The starting design is a 65-residue minibinder that lays two helices against a mostly helical face of a bacterial hemerythrin.

Target sequence: MKDELHINIPAMDEKHDEFLQILSLIKSCTSKQFLPLFSELIEHTREHFSFEEKLMDKYEFYAKTEHKEEHKNLLGEMEYFYAQAQKMPMFGKSYINDYAYDKFKRHVINIDSQFAMFLKERNIELQ

Starting binder sequence: STRALKDALDAAVAEAARGFFRELMRTGDWPRLKRKFDALGREAVPVLDVLNPLDERERRARFGQ

Predicted structure:
């Protein structure tokens, strides 16, 4: 299990680990498994972002508008390349192999870490 | 052979897609790059469909859906 996406908020770290687990399955899957697993990655990400946004609202996170826009953009890219993969699987495979990890890592390091710092500063502990 | 031509075209499209994602990560300019990717797809997908008759047979095998 890679710790590079851990920000020391257990609930978020668990979701980041799950993202990497699904991504690993997609990278090693059969052609028939590709689109279902990609859909699972998108749905997992949607649920994860929805959970975070509810917390940002609950605790009145000062940068919640910026975070919600970043979530929308990331999901929009995923959904766009899922649709492209339905036309030509290699478009989705390249998204997964060449972009998805780096994009998600940048989001965790630059965006999620800001929310994690906010929670720690206020001694807010999530489950 | 037709299969060799399809394999070569698939490889070329995959390499172009890899270059696209490197540029997207570097610049973050999604609106511009999405427009470029749309154009790439419009040109490549019809050619690959013509070269891949097994996809047509697979679609017909789902008769009644």
């Amino acid at each position: 299990m890679k710790d590079e996406l851990h920000i020391n908020i257990p609930a978020m770290d668990e979701k980041h680990d799950e993202f990497l687990q699904i991504l690993s399955l997609i990278k090693s899957c059969t052609s028939k498994q590709f689109l279902p697993l990609f859909s699972e990655l998108i749905e997992h990400t949607r649920e994860h972002f929805s959970f975070e946004e509810k917390l940002m609202d609950k605790y009145e996170f000062y940068a919640k508008t910026e975070h919600k826009e970043e979530h929308k953009n990331l999901l929009g890219e995923m959904e766009y390349f899922y649709a492209q993969a339905q036309k030509m699987p290699m478009f989705g495979k390249s998204y997964i192999n060449d972009y998805a990890y780096d994009k998600f890592k940048r989001h965790v390091i630059n965006i999620d870490s800001q929310f994690a710092m906010f929670l720690k500063e206020r001694n807010i502990e999530l489950q | 052979s037709t299969r060799a031509l399809k394999d070569a075209l698939d490889a070329a499209v995959a390499e172009a897609a890899r270059g696209f994602f490197r540029e997207l990560m570097r610049t973050g300019d999604w609106p511009r790059l999405k427009r470029k990717f749309d154009a790439l797809g419009r040109e490549a997908v019809p050619v690959l469909d013509v070269l891949n008759p097994l996809d047509e047979r697979e679609r017909r095998a789902r008769f009644g859906q």

On the binder's first helix, Asp10 and Val13 meet target Met90, Arg18 lies against target Asp98, and Phe21 sits among target Phe81, Ser94, Tyr95 and Tyr99, with binder Leu24 and Met25 also reaching that last tyrosine. On the second helix, Trp30, Lys34, Phe37 and Asp38 gather around target Tyr80, while Val45 and Leu48 touch Met88 in a target loop. All the structures and outcomes here are computed predictions, and none has been measured. Each step makes its substitutions in the parent sequence, meaning the best design up to that point.

The first step, Met25Glu, weakens predicted binding. The methionine lies across target Tyr99, Asp102, Lys103 and Arg106, with a backbone hydrogen bond to the arginine; with glutamate, the binder cannot be placed reliably. The nearby positive charges might seem to invite an acid, but the site probably favors a long nonpolar chain, and target Asp102 may repel a carboxylate.

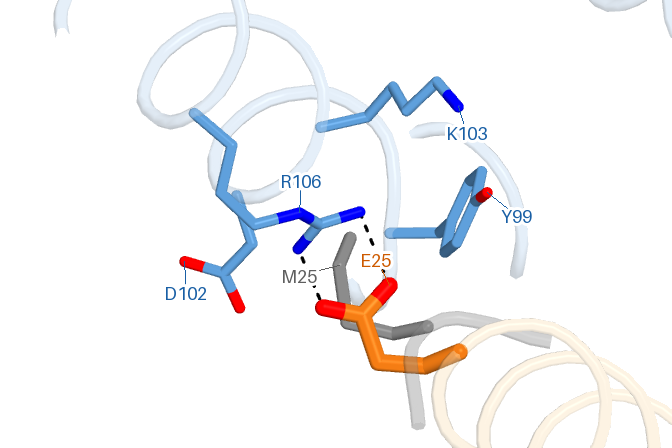
Met25Glu, with the old side chain in gray, the new one in orange, and target Tyr99, Asp102, Lys103 and Arg106 in blue. Each close-up shows one of several predicted models, with close polar atoms joined by dashes; the text counts only contacts that most of the models share.

Ala14Val, on the first helix, leaves computed binding about where it was and is not kept. Either side chain only grazes target Met90. Elsewhere, binder Arg18 gains a salt bridge to target Asp98 while binder Asp10 loses touch with Met90, with no evident net benefit.

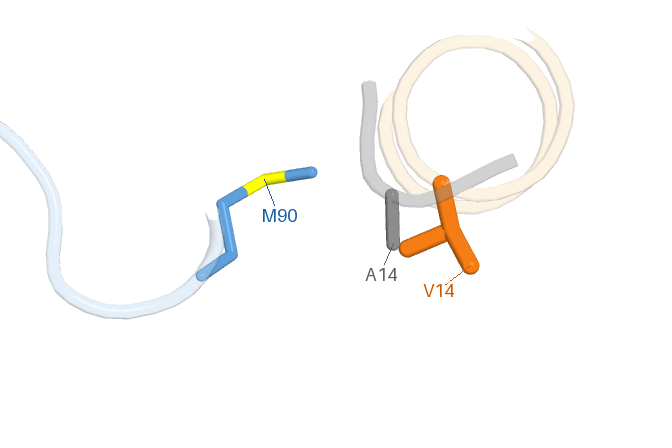
Ala14Val beside target Met90.

Val45Met, on the second helix, makes no real difference to predicted binding, so valine stays. The valine rests against target Met88, whereas methionine finds no lasting partner, which suggests that this particular contact contributes little.

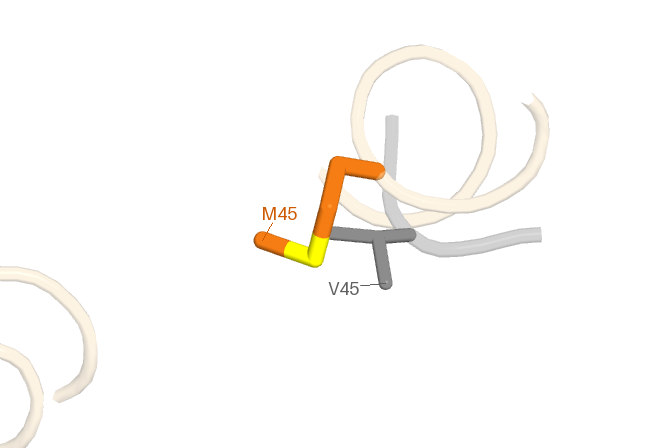
Val45Met, with the old binder laid onto the new pose and no target residue near enough to draw.

With Phe37Tyr, computed binding is essentially unchanged, and the parent sequence stands. Tyrosine keeps the ring's contacts with target Tyr80, Phe81, Gln84 and Phe91, reaches Met88 and hydrogen bonds to Gln84. The binder's first helix also gains contact with target Phe91, though binder Asp38 loses its packing against Tyr80. A busier interface does not necessarily give a better prediction.

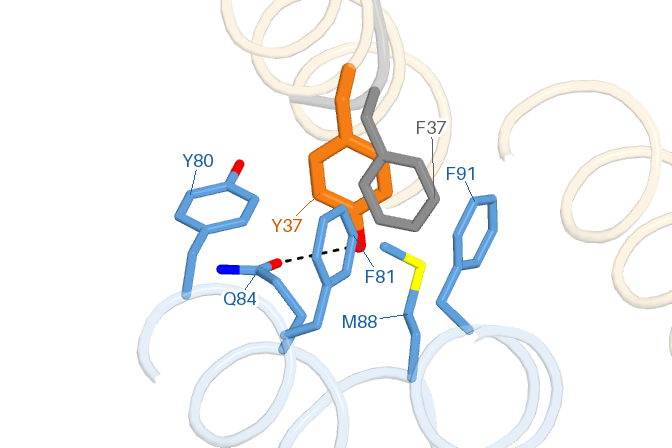
Phe37Tyr among target Tyr80, Phe81, Gln84, Met88 and Phe91.

Arg18Glu and Lys34Leu together bring a large predicted loss. Arg18 had rested on target Asp98 and Lys34 on target Tyr80, and the variant has no dependable docked position. Putting an acid beside Asp98 is a plausible cause, but the paired change does not tell us how the blame divides.

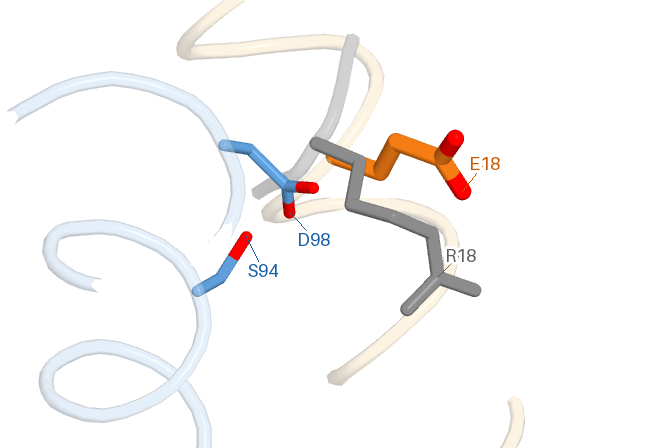
Arg18Glu with target Ser94 and Asp98.

Met25Ala gives a poorer predicted binder. Cutting back to a methyl group removes the chain that stretched from target Tyr99 to Arg106, and the binder's placement again becomes uncertain. Since both alanine and glutamate lose ground, the likeliest shared reason is the loss of methionine's nonpolar packing; charge alone would not account for both.

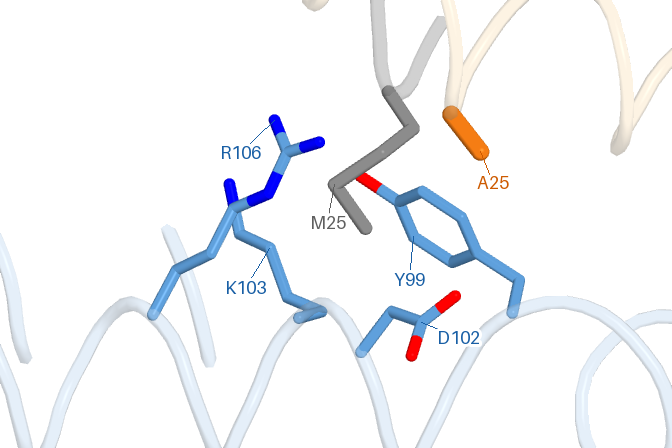
Met25Ala facing target Tyr99, Asp102, Lys103 and Arg106.

Ala17Phe makes predicted binding stronger and enters the parent sequence. The alanine, on the first helix, only brushes target Ser94, while phenylalanine presses against Met90, Phe91 and Ser94. It appears to fill vacant space beside a hydrophobic patch, although the binder also shifts on the target, so the benefit may not be purely local.

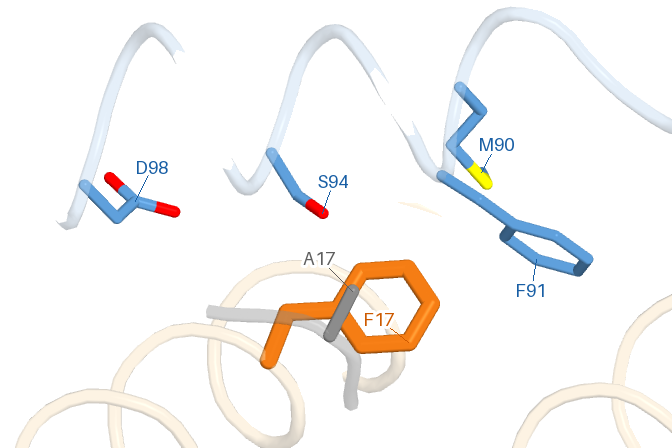
Ala17Phe with target Met90, Phe91, Ser94 and Asp98.

Computed binding goes down with Leu24Met, so leucine is retained. Leucine touches only target Tyr99; methionine extends to Glu77 and Phe81 as well, and binder Phe63 picks up target Lys87. These added contacts do not explain the loss, though the more flexible side chain may cost more to hold in place.

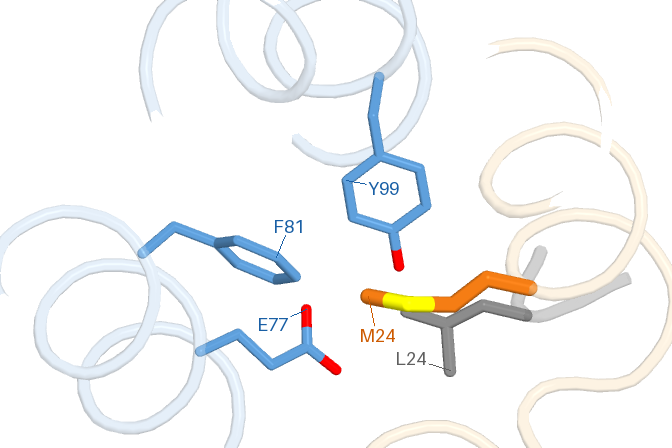
Leu24Met near target Glu77, Phe81 and Tyr99.

Lys34Arg is neutral for predicted binding and is not carried forward. Both residues lean on target Tyr80 from the second helix, and one long, positively charged side chain seems to serve as well as the other against that ring.

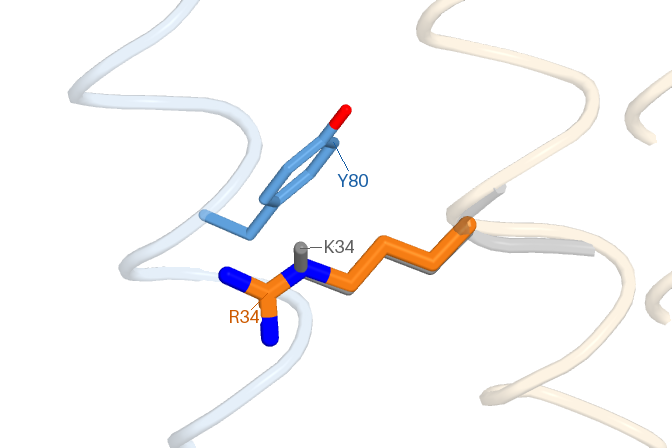
Lys34Arg alongside target Tyr80.

Combining Phe21Ile with Leu24Trp makes predicted binding far weaker. In the parent sequence, Phe21 nestles among target Phe81, Ser94, Tyr95, Asp98 and Tyr99, with Leu24 beside Tyr99; afterward, no convincing arrangement of the complex emerges. A shorter, beta-branched residue could underfill the first site, and a bulky indole could crowd the second. Either or both may be responsible.

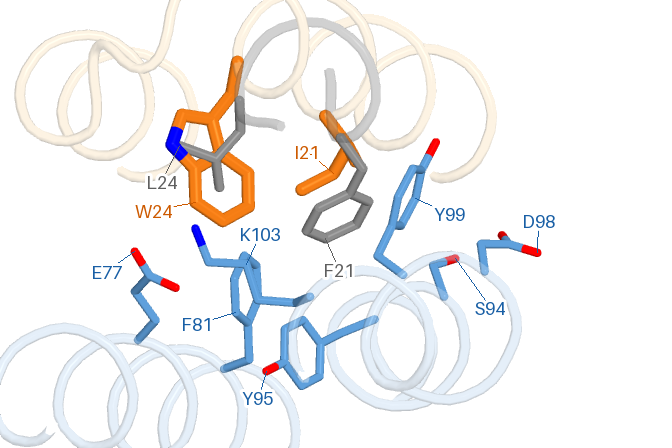
Phe21Ile and Leu24Trp with target Glu77, Phe81, Ser94, Tyr95, Asp98, Tyr99 and Lys103.

Phe17Leu with Gln65Ala yields a predicted gain, and both pass into the parent sequence. Leucine holds on to target Phe91 and Ser94 but gives up Met90. Position 65, at the binder's tail, makes no persistent target contact as either residue. That makes a better fit at position 17 the more natural explanation, but neither substitution is tested alone.

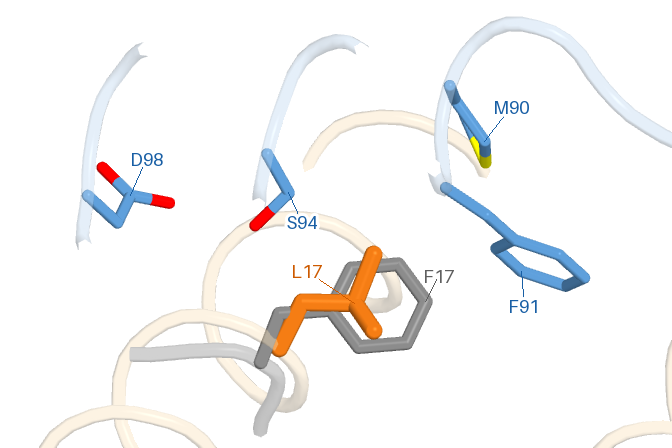
Phe17Leu with target Met90, Phe91, Ser94 and Asp98.

After Ala39Glu, computed binding holds level, and the substitution is dropped. This second-helix position does not engage the target before or after, so the new charge presumably has little to act on.

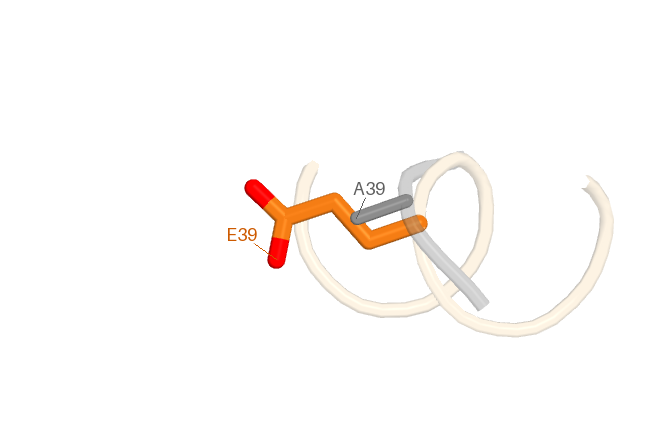
Ala39Glu, with no target residue close enough to show.

Phe37Thr produces a far better predicted binder, which becomes the parent sequence. Despite its size, threonine still touches target Tyr80, Phe81 and Phe91, losing only Gln84. On the binder's first helix, Leu9 now meets target Met88, and Val13 gains Met88 and Phe91, while on the second, Val45 lets go of Phe91. Removing the ring may allow the helices to settle more snugly around this patch. That reading also fits tyrosine, which keeps the bulk and offers no predicted gain.

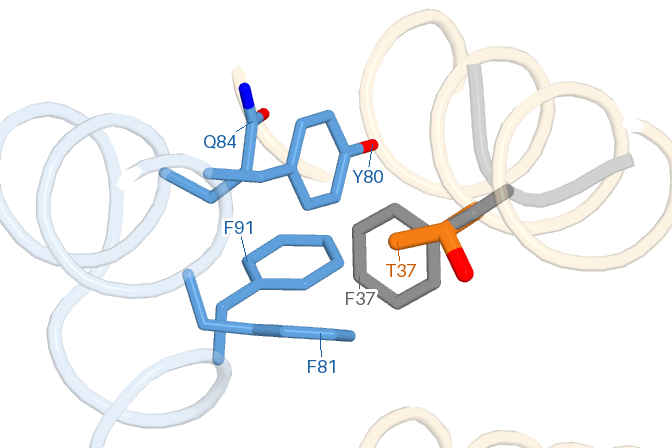
Phe37Thr among target Tyr80, Phe81, Gln84 and Phe91.

Phe63Tyr has no appreciable effect on predicted binding and is left behind. The residue lies at the far end of the second helix, where neither ring stays in contact with the target, so the added hydroxyl has no obvious partner there.

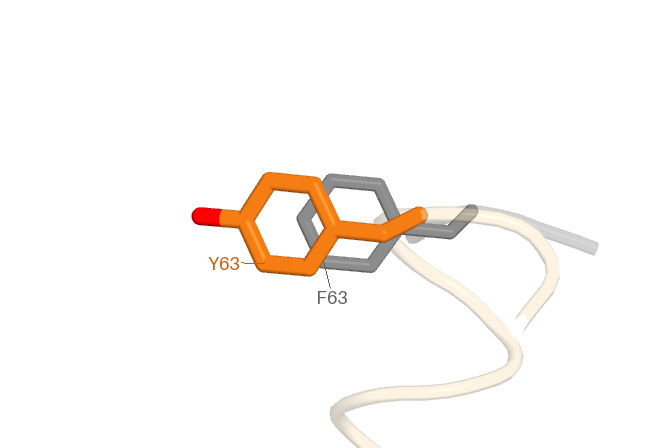
Phe63Tyr, with no target residue within drawing distance.

Trp30Phe gives an about equally good predicted binder, and tryptophan remains. The smaller ring keeps target Glu77 and Tyr80 and exchanges Phe81 for Gly76, while binder Lys34 gains a backbone hydrogen bond to Tyr80. Either aromatic seems able to cover this stretch of target helix.

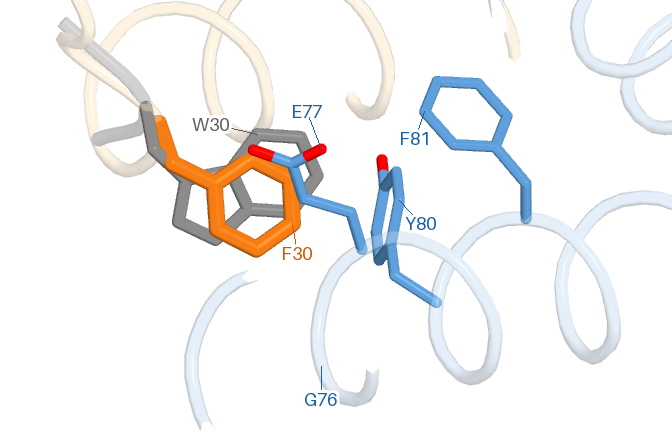
Trp30Phe against target Gly76, Glu77, Tyr80 and Phe81.

When Leu17Ile is paired with Trp30Ala, computed binding falls sharply. Leu17 had contacted target Phe91 and Ser94, and Trp30 had covered target Glu77, Tyr80 and Phe81; now the binder's position is poorly defined. Stripping out the aromatic ring is the more drastic change, but isoleucine's branch near the backbone could also fit badly, and the two effects cannot be separated.

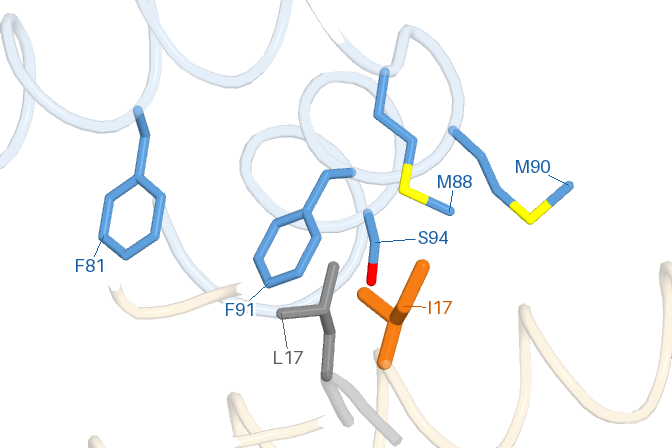
Leu17Ile with target Phe81, Met88, Met90, Phe91 and Ser94.

Phe21Leu leaves predicted binding much the same and is not adopted. Leucine retains target Phe81, Ser94 and Tyr99 but not Tyr95, and binder Thr37 slips away from Phe81. Position 21 thus appears not to require an aromatic ring, at least in this parent sequence.

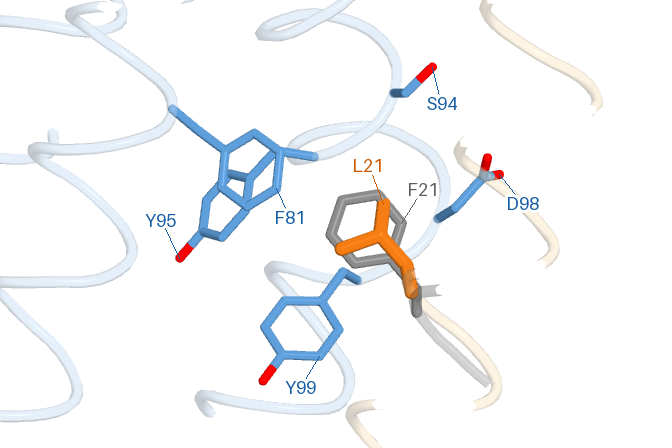
Phe21Leu among target Phe81, Ser94, Tyr95, Asp98 and Tyr99.

Leu24Ile together with Val45Glu is a predicted loss, so the parent sequence is unchanged. Isoleucine scarcely reaches target Tyr99, and glutamate only skims target Gln84 and Lys87, where valine had rested against the lysine. Binder Met25 loses its packing on target Arg106, and binder Trp30 trades target Phe81 for Gly76. New contacts from binder Phe21 to target Asp98 and, by a backbone hydrogen bond, from binder Arg26 to target Arg106 apparently do not compensate. Looser packing near Tyr99 may matter, but neither substitution is isolated.

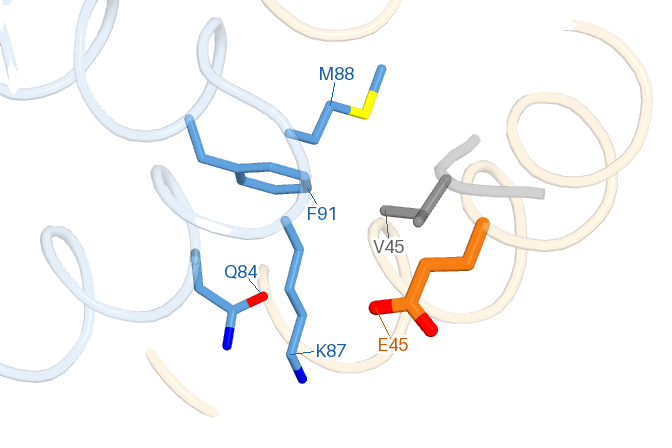
Val45Glu near target Gln84, Lys87, Met88 and Phe91.

The best design overall is the one formed at the Phe37Thr step. It differs from the start by Ala17Leu, Phe37Thr and Gln65Ala, its predicted binding is far stronger, and its interface is modelled with confidence.

Final binder sequence: STRALKDALDAAVAEALRGFFRELMRTGDWPRLKRKTDALGREAVPVLDVLNPLDERERRARFGA

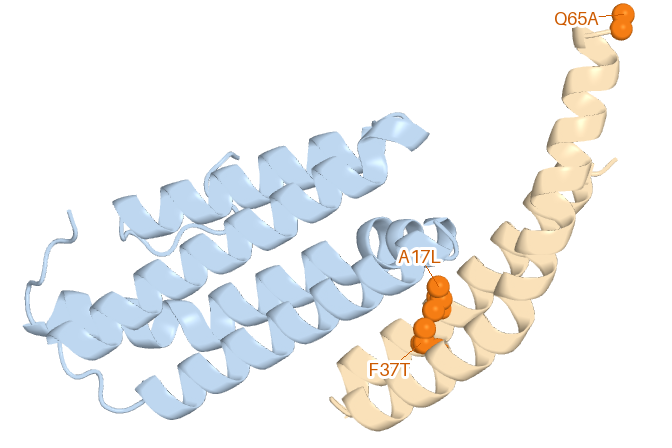
The whole final complex, with the target in pale blue, the binder in pale orange and the side chains that differ from the start as orange spheres.

Against this target, the predictions favor well-fitted, largely nonpolar cover over Tyr80, Phe81, Met88, Met90, Phe91 and Tyr99. On the binder's first helix, that means a substantial hydrophobic residue at 17, where phenylalanine improves on alanine and leucine appears in the best design, then phenylalanine or leucine at 21, leucine at 24 and methionine at 25. Binder Leu9 and Val13 extend the cover to target Met88, and binder Arg18 forms a salt bridge with target Asp98. On the second helix, the predictions accept tryptophan or phenylalanine at 30 and lysine or arginine at 34, and strongly prefer the small threonine to an aromatic ring at 37. The substitutions tried singly at binder positions 14, 39, 45 and 63 make little difference.

The clearest things to avoid in the binder are alanine or glutamate at 25 and methionine at 24. Glutamate at 18 or 45, isoleucine at 17, 21 or 24, tryptophan at 24, alanine at 30 and leucine at 34 are also suspect, although each is seen only in a pair. Extra contacts alone are a poor guide here: the predictions reward adding bulk where there seems to be room, as at 17, and removing it where it seems to be in the way, as at 37.